The target was a BrnT family toxin, the toxic partner in a bacterial toxin–antitoxin pair. Its binding site lay mainly across a group of β-strands and the neighbouring loops, where aromatic side chains sat among charged ones. The binder was a nanobody of 118 residues.

Target sequence: MTLNFEWDDEKAASNLTKHHVAFEDAMLVFYDPHRLDRYDGREDYGEDRFLTIALVGTVELAVAYTVRDDTIRLISARKAERHERHDYWKNR

Starting nanobody: EVQLVESGGRLVRTGGSLRLSCAASGSVSSINFMGWFRQAPGKEREVVALIFIGDGSTWHADFVKGRFTISRDNAKNTVYLQMNSLKPEDTAVYYCAAIGLLLAKRYWGQGTQVTVSS

The predicted pose of the binder on its target:
Amino acid sequence: MTLNFEWDDEKAASNLTKHHVAFEDAMLVFYDPHRLDRYDGREDYGEDRFLTIALVGTVELAVAYTVRDDTIRLISARKAERHERHDYWKNR
Amino acid sequence: EVQLVESGGRLVRTGGSLRLSCAASGSVSSINFMGWFRQAPGKEREVVALIFIGDGSTWHADFVKGRFTISRDNAKNTVYLQMNSLKPEDTAVYYCAAIGLLLAKRYWGQGTQVTVSS
Repeated sequence: MTLNFEWDDEKAASNLTKHHVAFEDAMLVFYDPHRLDRYDGREDYGEDRFLTIALVGTVELAVAYTVRDDTIRLISARKAERHERHDYWKNR
Repeated sequence: EVQLVESGGRLVRTGGSLRLSCAASGSVSSINFMGWFRQAPGKEREVVALIFIGDGSTWHADFVKGRFTISRDNAKNTVYLQMNSLKPEDTAVYYCAAIGLLLAKRYWGQGTQVTVSS
């Protein structure tokens, strides 16, 4: 079954400029069986936001998302910070 | 499909304690994290505590910090919420939830009523 992804195009463009991570690449984190999930806060519209720390190629990413029905909505994506990378590899 | 069955909600007095349980069945290998949400009358449902299956880490909302503790029995696919120092504002229906990311799906239990009296 193929996962469904969505995002705001302006947010994706801003994220690419700021963090140098394309959302098209970021969505691949969800196929890492070793990914770690965390709670990341609440969106302005009352939606809960989660963070996945995962490996894409050779780069550890931290990807913020929400879950809507059967769709994962990407919010932001960046390189994982040192403590996040530590958590990822410790669990591996 | 995942099924979630909560139990343990009841009437308690202020300052009392209560333990909620949530048993998961069905496609339980698809669950990435589980937790507890609550909804008081006239309010939006809010997250209380989460446990992440991958590494066992937990998260608790600030409004329950130090009073509630989430835990999991790995062998039984059961999650618990230990609720101590209960206050009237903790009165709500408590829902167990599970998130299966490979299914992009959030599952809910039927809810269990917790009532904290003065």

All structures and binding outcomes described here were computational estimates, and none was measured. Residues are numbered sequentially along each chain, not by an antibody scheme.

In the starting model, the nanobody's second hypervariable loop, CDR2, covered the target strand from Leu36 to Tyr39. Phe33 of CDR1 lay against target Asp37 and Phe50, while CDR3 reached target Tyr65, Asp70 and the amino terminus. Framework residues Glu44 and Arg45 made polar contacts with target Arg42.

## Mutant 1: L103D

The CDR3 substitution L103D left predicted binding about the same. Leu103 had rested against target Met1, whereas aspartate found no steady partner, and binder Leu101 lost touch with target Arg35. The hydrophobic contact with Met1 therefore seemed to contribute little. The starting design remained the running best.

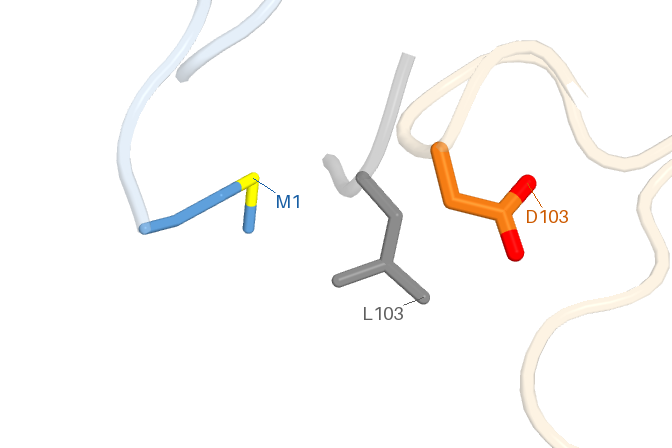
L103D beside target Met1, with the old side chain in gray, the new one in orange and the target in blue. Dashes in these pictures mark polar contacts in a single prediction; the text counts only contacts that most of the models share.

## Mutant 2: L101D

With L101D, also in CDR3, the nanobody was predicted to bind far worse. Leu101 had nestled among target Phe30, Arg35 and Tyr65, and the mutant could not be placed reliably on the target. A carboxylate is costly to strip of water, and the nearby arginine probably could not compensate for the lost nonpolar packing.

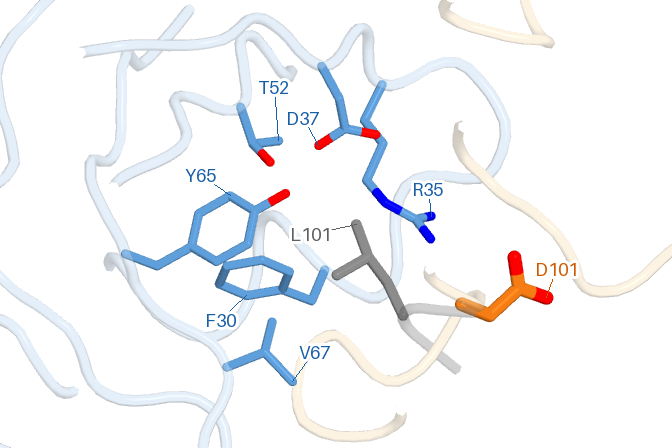
L101D laid onto the earlier design's pose, among target residues including Phe30, Arg35 and Tyr65.

## Mutant 3: L103W

L103W was inferior by the score. A bulky indole replaced the leucine beside target Met1, and the binding geometry became uncertain, leaving no dependable contacts to explain the decline.

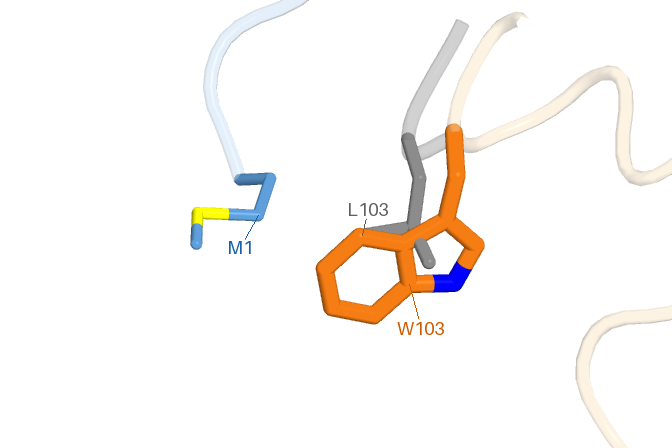
L103W near target Met1.

## Mutant 4: W59Y

In CDR2, W59Y made no appreciable difference to the score and was not retained. Tyrosine lay against target Tyr39 as tryptophan had, suggesting that the smaller aromatic ring supplied enough surface for this contact.

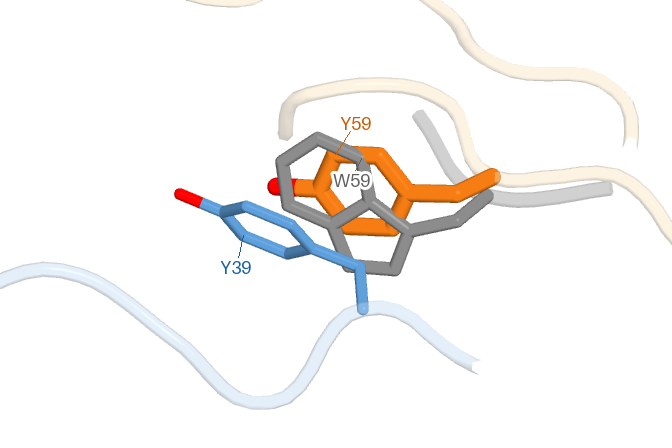
W59Y beside target Tyr39.

## Mutant 5: F33L and L101V

Combining F33L in CDR1 with L101V in CDR3 gave a mutant predicted to bind worse. Phe33 had contacted target Asp37 and Phe50, and Leu101 the patch around target Tyr65. Both replacements were hydrophobic but smaller, and the modelled complex was unreliable. Looser packing was a plausible cause, though it could not be assigned to either substitution.

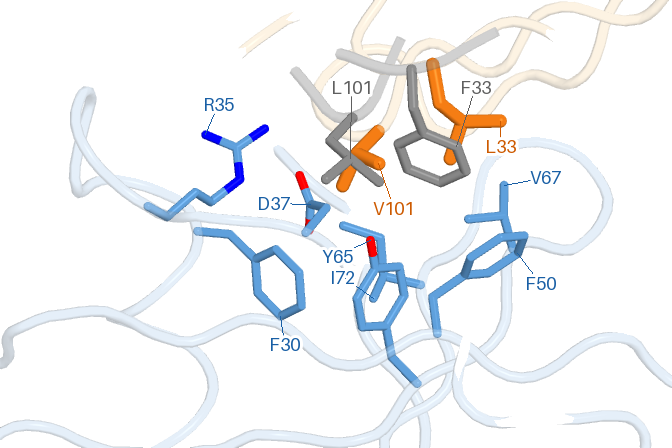
F33L and L101V with target residues including Arg35, Asp37, Phe50 and Tyr65.

## Mutant 6: L102S

The CDR3 mutant L102S was predicted to bind better and became the running best. Leucine had only grazed target Met1, Leu3, Phe30 and Arg35, while serine settled against Met1. A small polar residue may have suited a position where a larger hydrophobic one was never well buried.

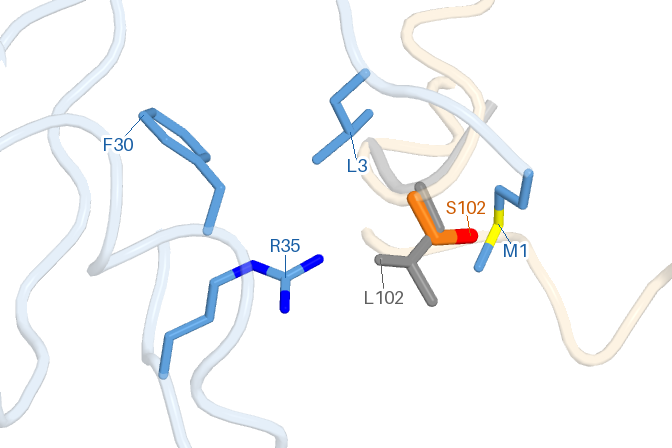
L102S with target Met1, Leu3, Phe30 and Arg35.

## Mutant 7: N32S and F33E

Together, the CDR1 substitutions N32S and F33E were far inferior by the score. Asn32 had formed a hydrogen bond with target Arg35, and Phe33 had met target Asp37 and Phe50. No trustworthy arrangement emerged for the mutant. Serine may have been too short for the bond, or glutamate repelled by Asp37, but their effects were not separated.

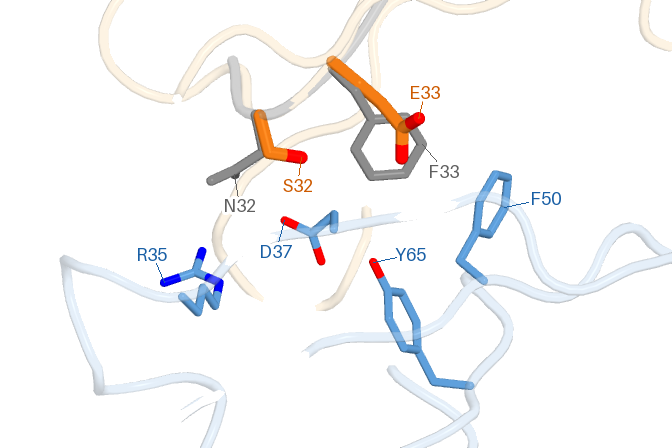
N32S and F33E laid onto the earlier design's pose, with target Arg35, Asp37, Phe50 and Tyr65.

## Mutant 8: W59L

Predicted binding fell sharply with W59L. Without the CDR2 tryptophan against target Tyr39, the nanobody's placement was uncertain. Since tyrosine had been tolerated here, the short, branched leucine may have lacked the reach or shape to cover the target ring.

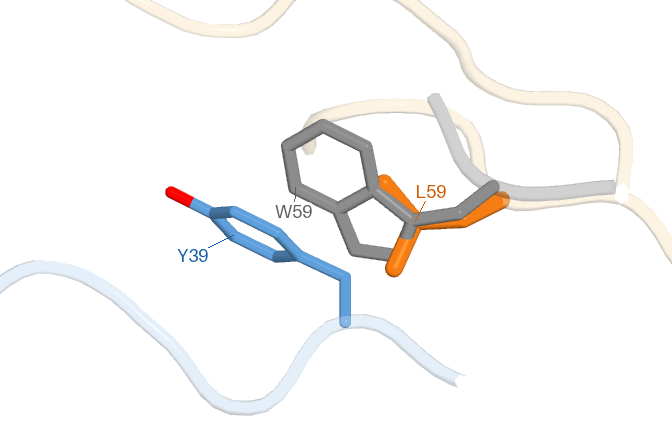
W59L beside target Tyr39.

## Mutant 9: R106K

R106K, in CDR3, was superior by the score and was carried forward. Arginine had made only glancing contact with target Phe50 and Val67. Lysine lay along Val67 and donated a hydrogen bond to its backbone. With the charge unchanged, the gain probably reflected a better fit of the compact ammonium group than of the broad guanidinium.

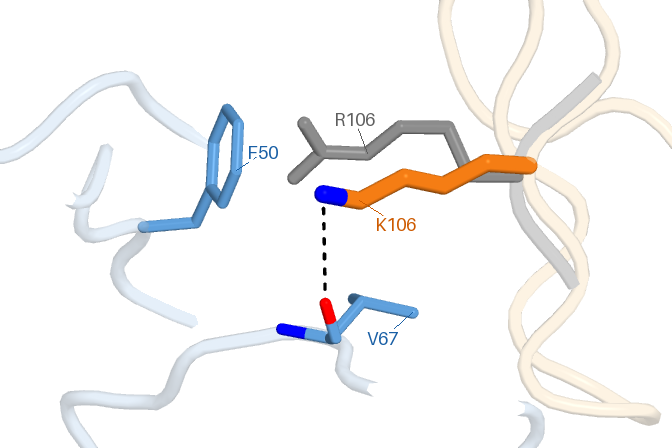
R106K with target Phe50 and Val67.

## Mutant 10: F33I and G54Q

A mutant carrying F33I in CDR1 and G54Q in CDR2 was predicted to bind better, and both substitutions entered the running best. Ile33 preserved the contacts with target Asp37 and Phe50. Gln54 reached target His34 and Leu36, where glycine had lacked a steady partner. Binder Phe52 and Ile99 also closed onto target Phe50. Added surface at position 54 and tighter packing around position 33 could each have helped, but neither substitution was tested alone.

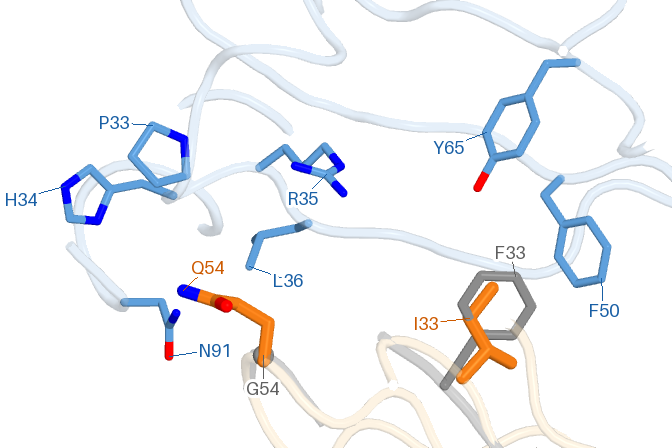
F33I and G54Q with target residues including His34, Leu36, Phe50 and Tyr65.

## Mutant 11: F52N

The CDR2 substitution F52N was far inferior by the score. The phenyl ring had spanned target Asp37, Arg38, Tyr39 and Phe50, whereas asparagine offered only a hydrogen bond to the Asp37 backbone. Some contacts formed elsewhere, but the framework lost its hold on target Arg42 and binder Gln54 left target Leu36. A local polar bond appeared to be a poor exchange for broad packing at the centre of the site.

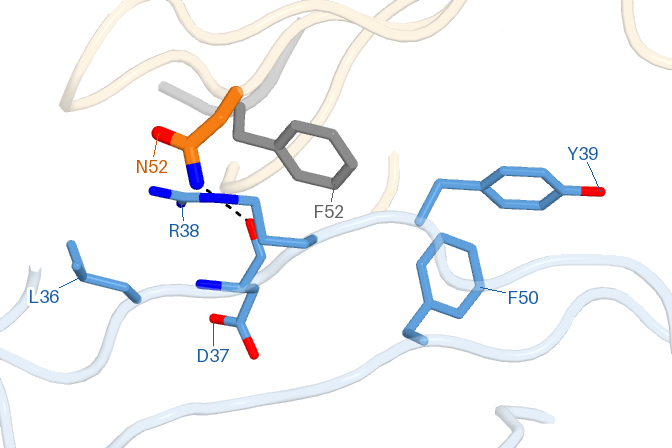
F52N with target Leu36, Asp37, Arg38, Tyr39 and Phe50.

## Mutant 12: L103W

Made again on the current running best, L103W scored about the same and was not kept. Tryptophan contacted target Met1 just as leucine did. The contrast with mutant 3 suggested that the cost of a substitution depended on the surrounding sequence.

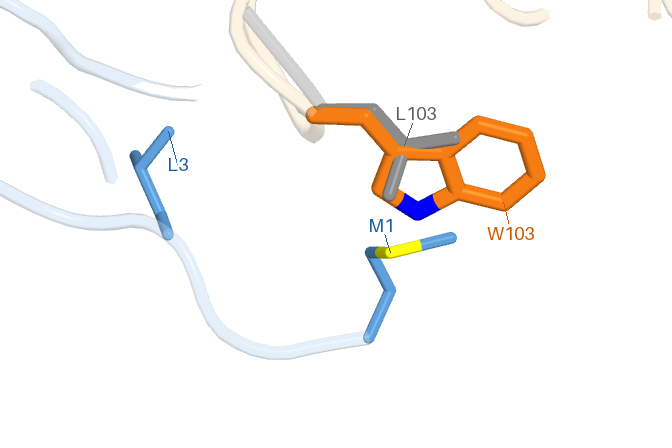
L103W with target Met1 and Leu3.

## Mutant 13: D55K

After the charge reversal D55K in CDR2, the nanobody was predicted to bind much worse. Asp55 had formed a salt bridge with target Arg38 while touching target Leu36 and Asn91. Lysine kept the latter contacts and added a hydrogen bond to the Asn91 backbone, but the bridge disappeared. So did other contacts, including the salt bridge from binder Glu44 to target Arg42. Replacing attraction to Arg38 with a like charge was the likeliest cause.

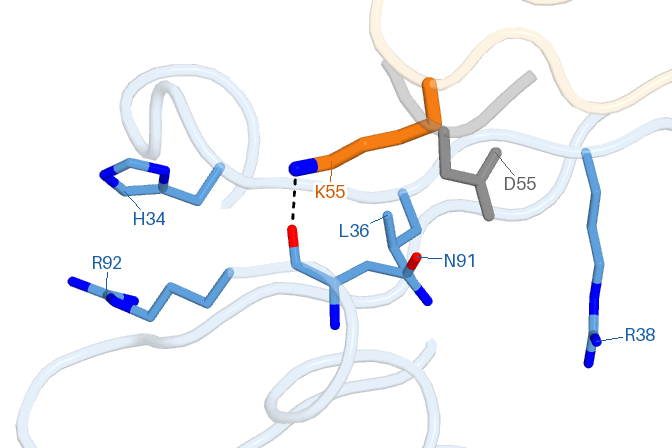
D55K with target residues including Leu36, Arg38 and Asn91.

## Mutant 14: Q54L

Q54L was level with the running best by the score and did not replace it. Leucine met the same target residues as glutamine, His34 and Leu36, although binder Ile33 lost contact with target Asp37. The amide group at this CDR2 position was apparently dispensable.

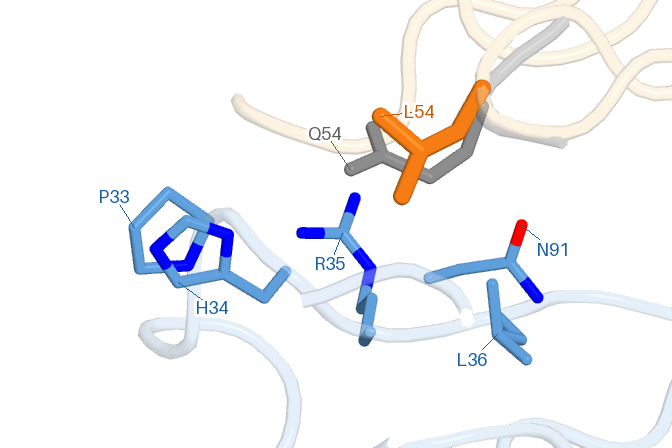
Q54L with target residues including His34, Leu36 and Asn91.

## Mutant 15: I33F and K106V

The reversion I33F, paired with K106V, made predicted binding far worse. Phe33 touched target Asp37 and Phe50 as isoleucine had, but binder Phe52 and Ile99 withdrew from Phe50. Valine stayed against target Val67 yet could not reproduce the lysine's hydrogen bond to its backbone. Either loss might have mattered, and the pair did not distinguish them.

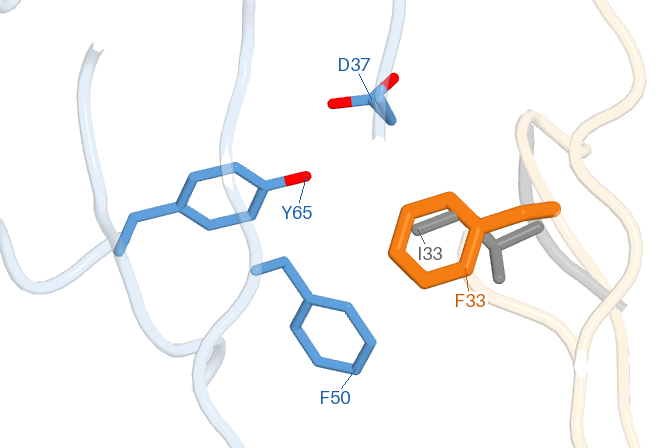
I33F with target Asp37, Phe50 and Tyr65.

## Mutant 16: W59Y and L101Q

W59Y with L101Q proved far inferior by the score. Tyr59 maintained the contact with target Tyr39. Gln101, however, merely brushed target Arg35 and gave up the leucine's packing against target Tyr65, while other CDR3 residues parted from target Met1 and Thr71. Because W59Y alone had been neutral in an earlier background, the polar residue at position 101 was the more probable cause.

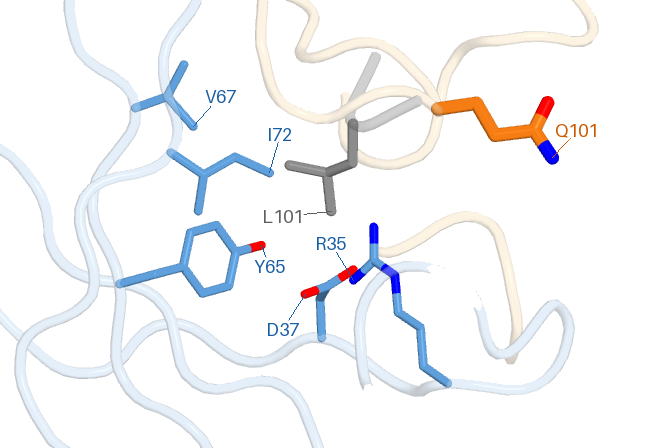
L101Q with target residues including Arg35, Asp37 and Tyr65.

## Mutant 17: Q54M and W59M

Two CDR2 substitutions, Q54M and W59M, left the score essentially unchanged, and the running best stood. Met54 retained the contacts with target His34 and Leu36, Met59 retained that with target Tyr39, and binder Leu50 gained contact with target Phe50. In this combination position 59 did not require a ring, perhaps because flexible methionine could adapt where leucine could not.

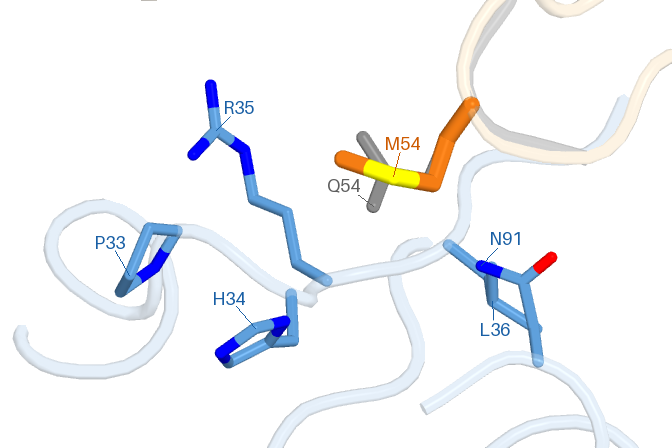
Q54M with target residues including Pro33, His34 and Leu36.

## Mutant 18: L103T

With L103T in CDR3, the nanobody was predicted to bind better, and this mutant became the running best. Threonine gave up the leucine's contact with target Met1 and only skimmed target Leu3 and Asp70. These sparse contacts did not explain the improvement.

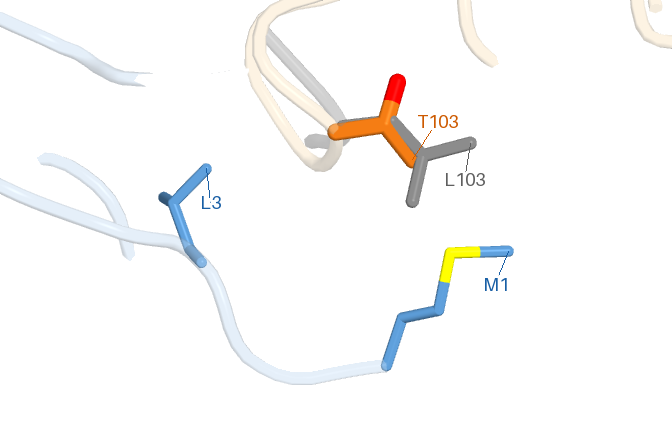
L103T with target Met1 and Leu3.

## Mutant 19: F52D

F52D, in CDR2, was predicted to bind far worse. Aspartate touched target Asp37, hydrogen-bonded to its backbone and formed a salt bridge with target Arg38, but the ring's contacts with target Tyr39 and Phe50 were gone. As with asparagine, new polar bonds and gains elsewhere seemed unable to replace the aromatic packing.

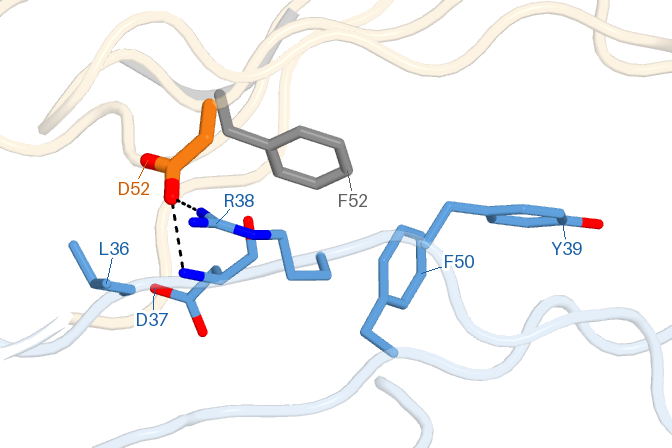
F52D with target Leu36, Asp37, Arg38, Tyr39 and Phe50.

## The resulting design

The best design overall was mutant 18, which carried F33I, G54Q, L102S, L103T and R106K. It was predicted to bind far better than the starting nanobody, and its interface was modelled with confidence.

Final nanobody: EVQLVESGGRLVRTGGSLRLSCAASGSVSSINIMGWFRQAPGKEREVVALIFIQDGSTWHADFVKGRFTISRDNAKNTVYLQMNSLKPEDTAVYYCAAIGLSTAKKYWGQGTQVTVSS

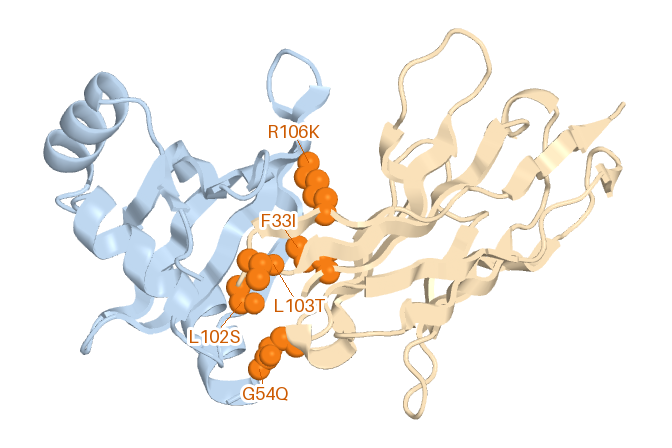
The final complex, with the target in pale blue, the binder in pale orange and side chains that differ from the start as orange spheres.

## What the target favored

The predictions favored a hydrophobic core laid over target Tyr39, Phe50 and Tyr65. On the binder, this meant an aromatic ring at position 52, leucine at 101, and isoleucine at 33 in company with Gln54. Position 59 accepted tryptophan, tyrosine or, alongside Met54, methionine. Position 54 was permissive, with glutamine, leucine and methionine all reaching target Leu36.

Around this core, the predictions favored binder Asp55 opposite target Arg38 and binder Lys106 bonded to the backbone of target Val67. In the final model, binder Ala104 and Lys105 also engaged target Asp70, though neither was varied. Small hydroxyl-bearing residues scored best among those tried at binder positions 102 and 103.

The substitutions to avoid, by these predictions, were polar or acidic residues at 52 and 101, a positive charge at 55 and leucine at 59. Glutamate at 33 and valine at 106 were also suspect, although each was tested only in a pair. New hydrogen bonds did not rescue mutants that had given up the central aromatic packing or the salt bridge to target Arg38.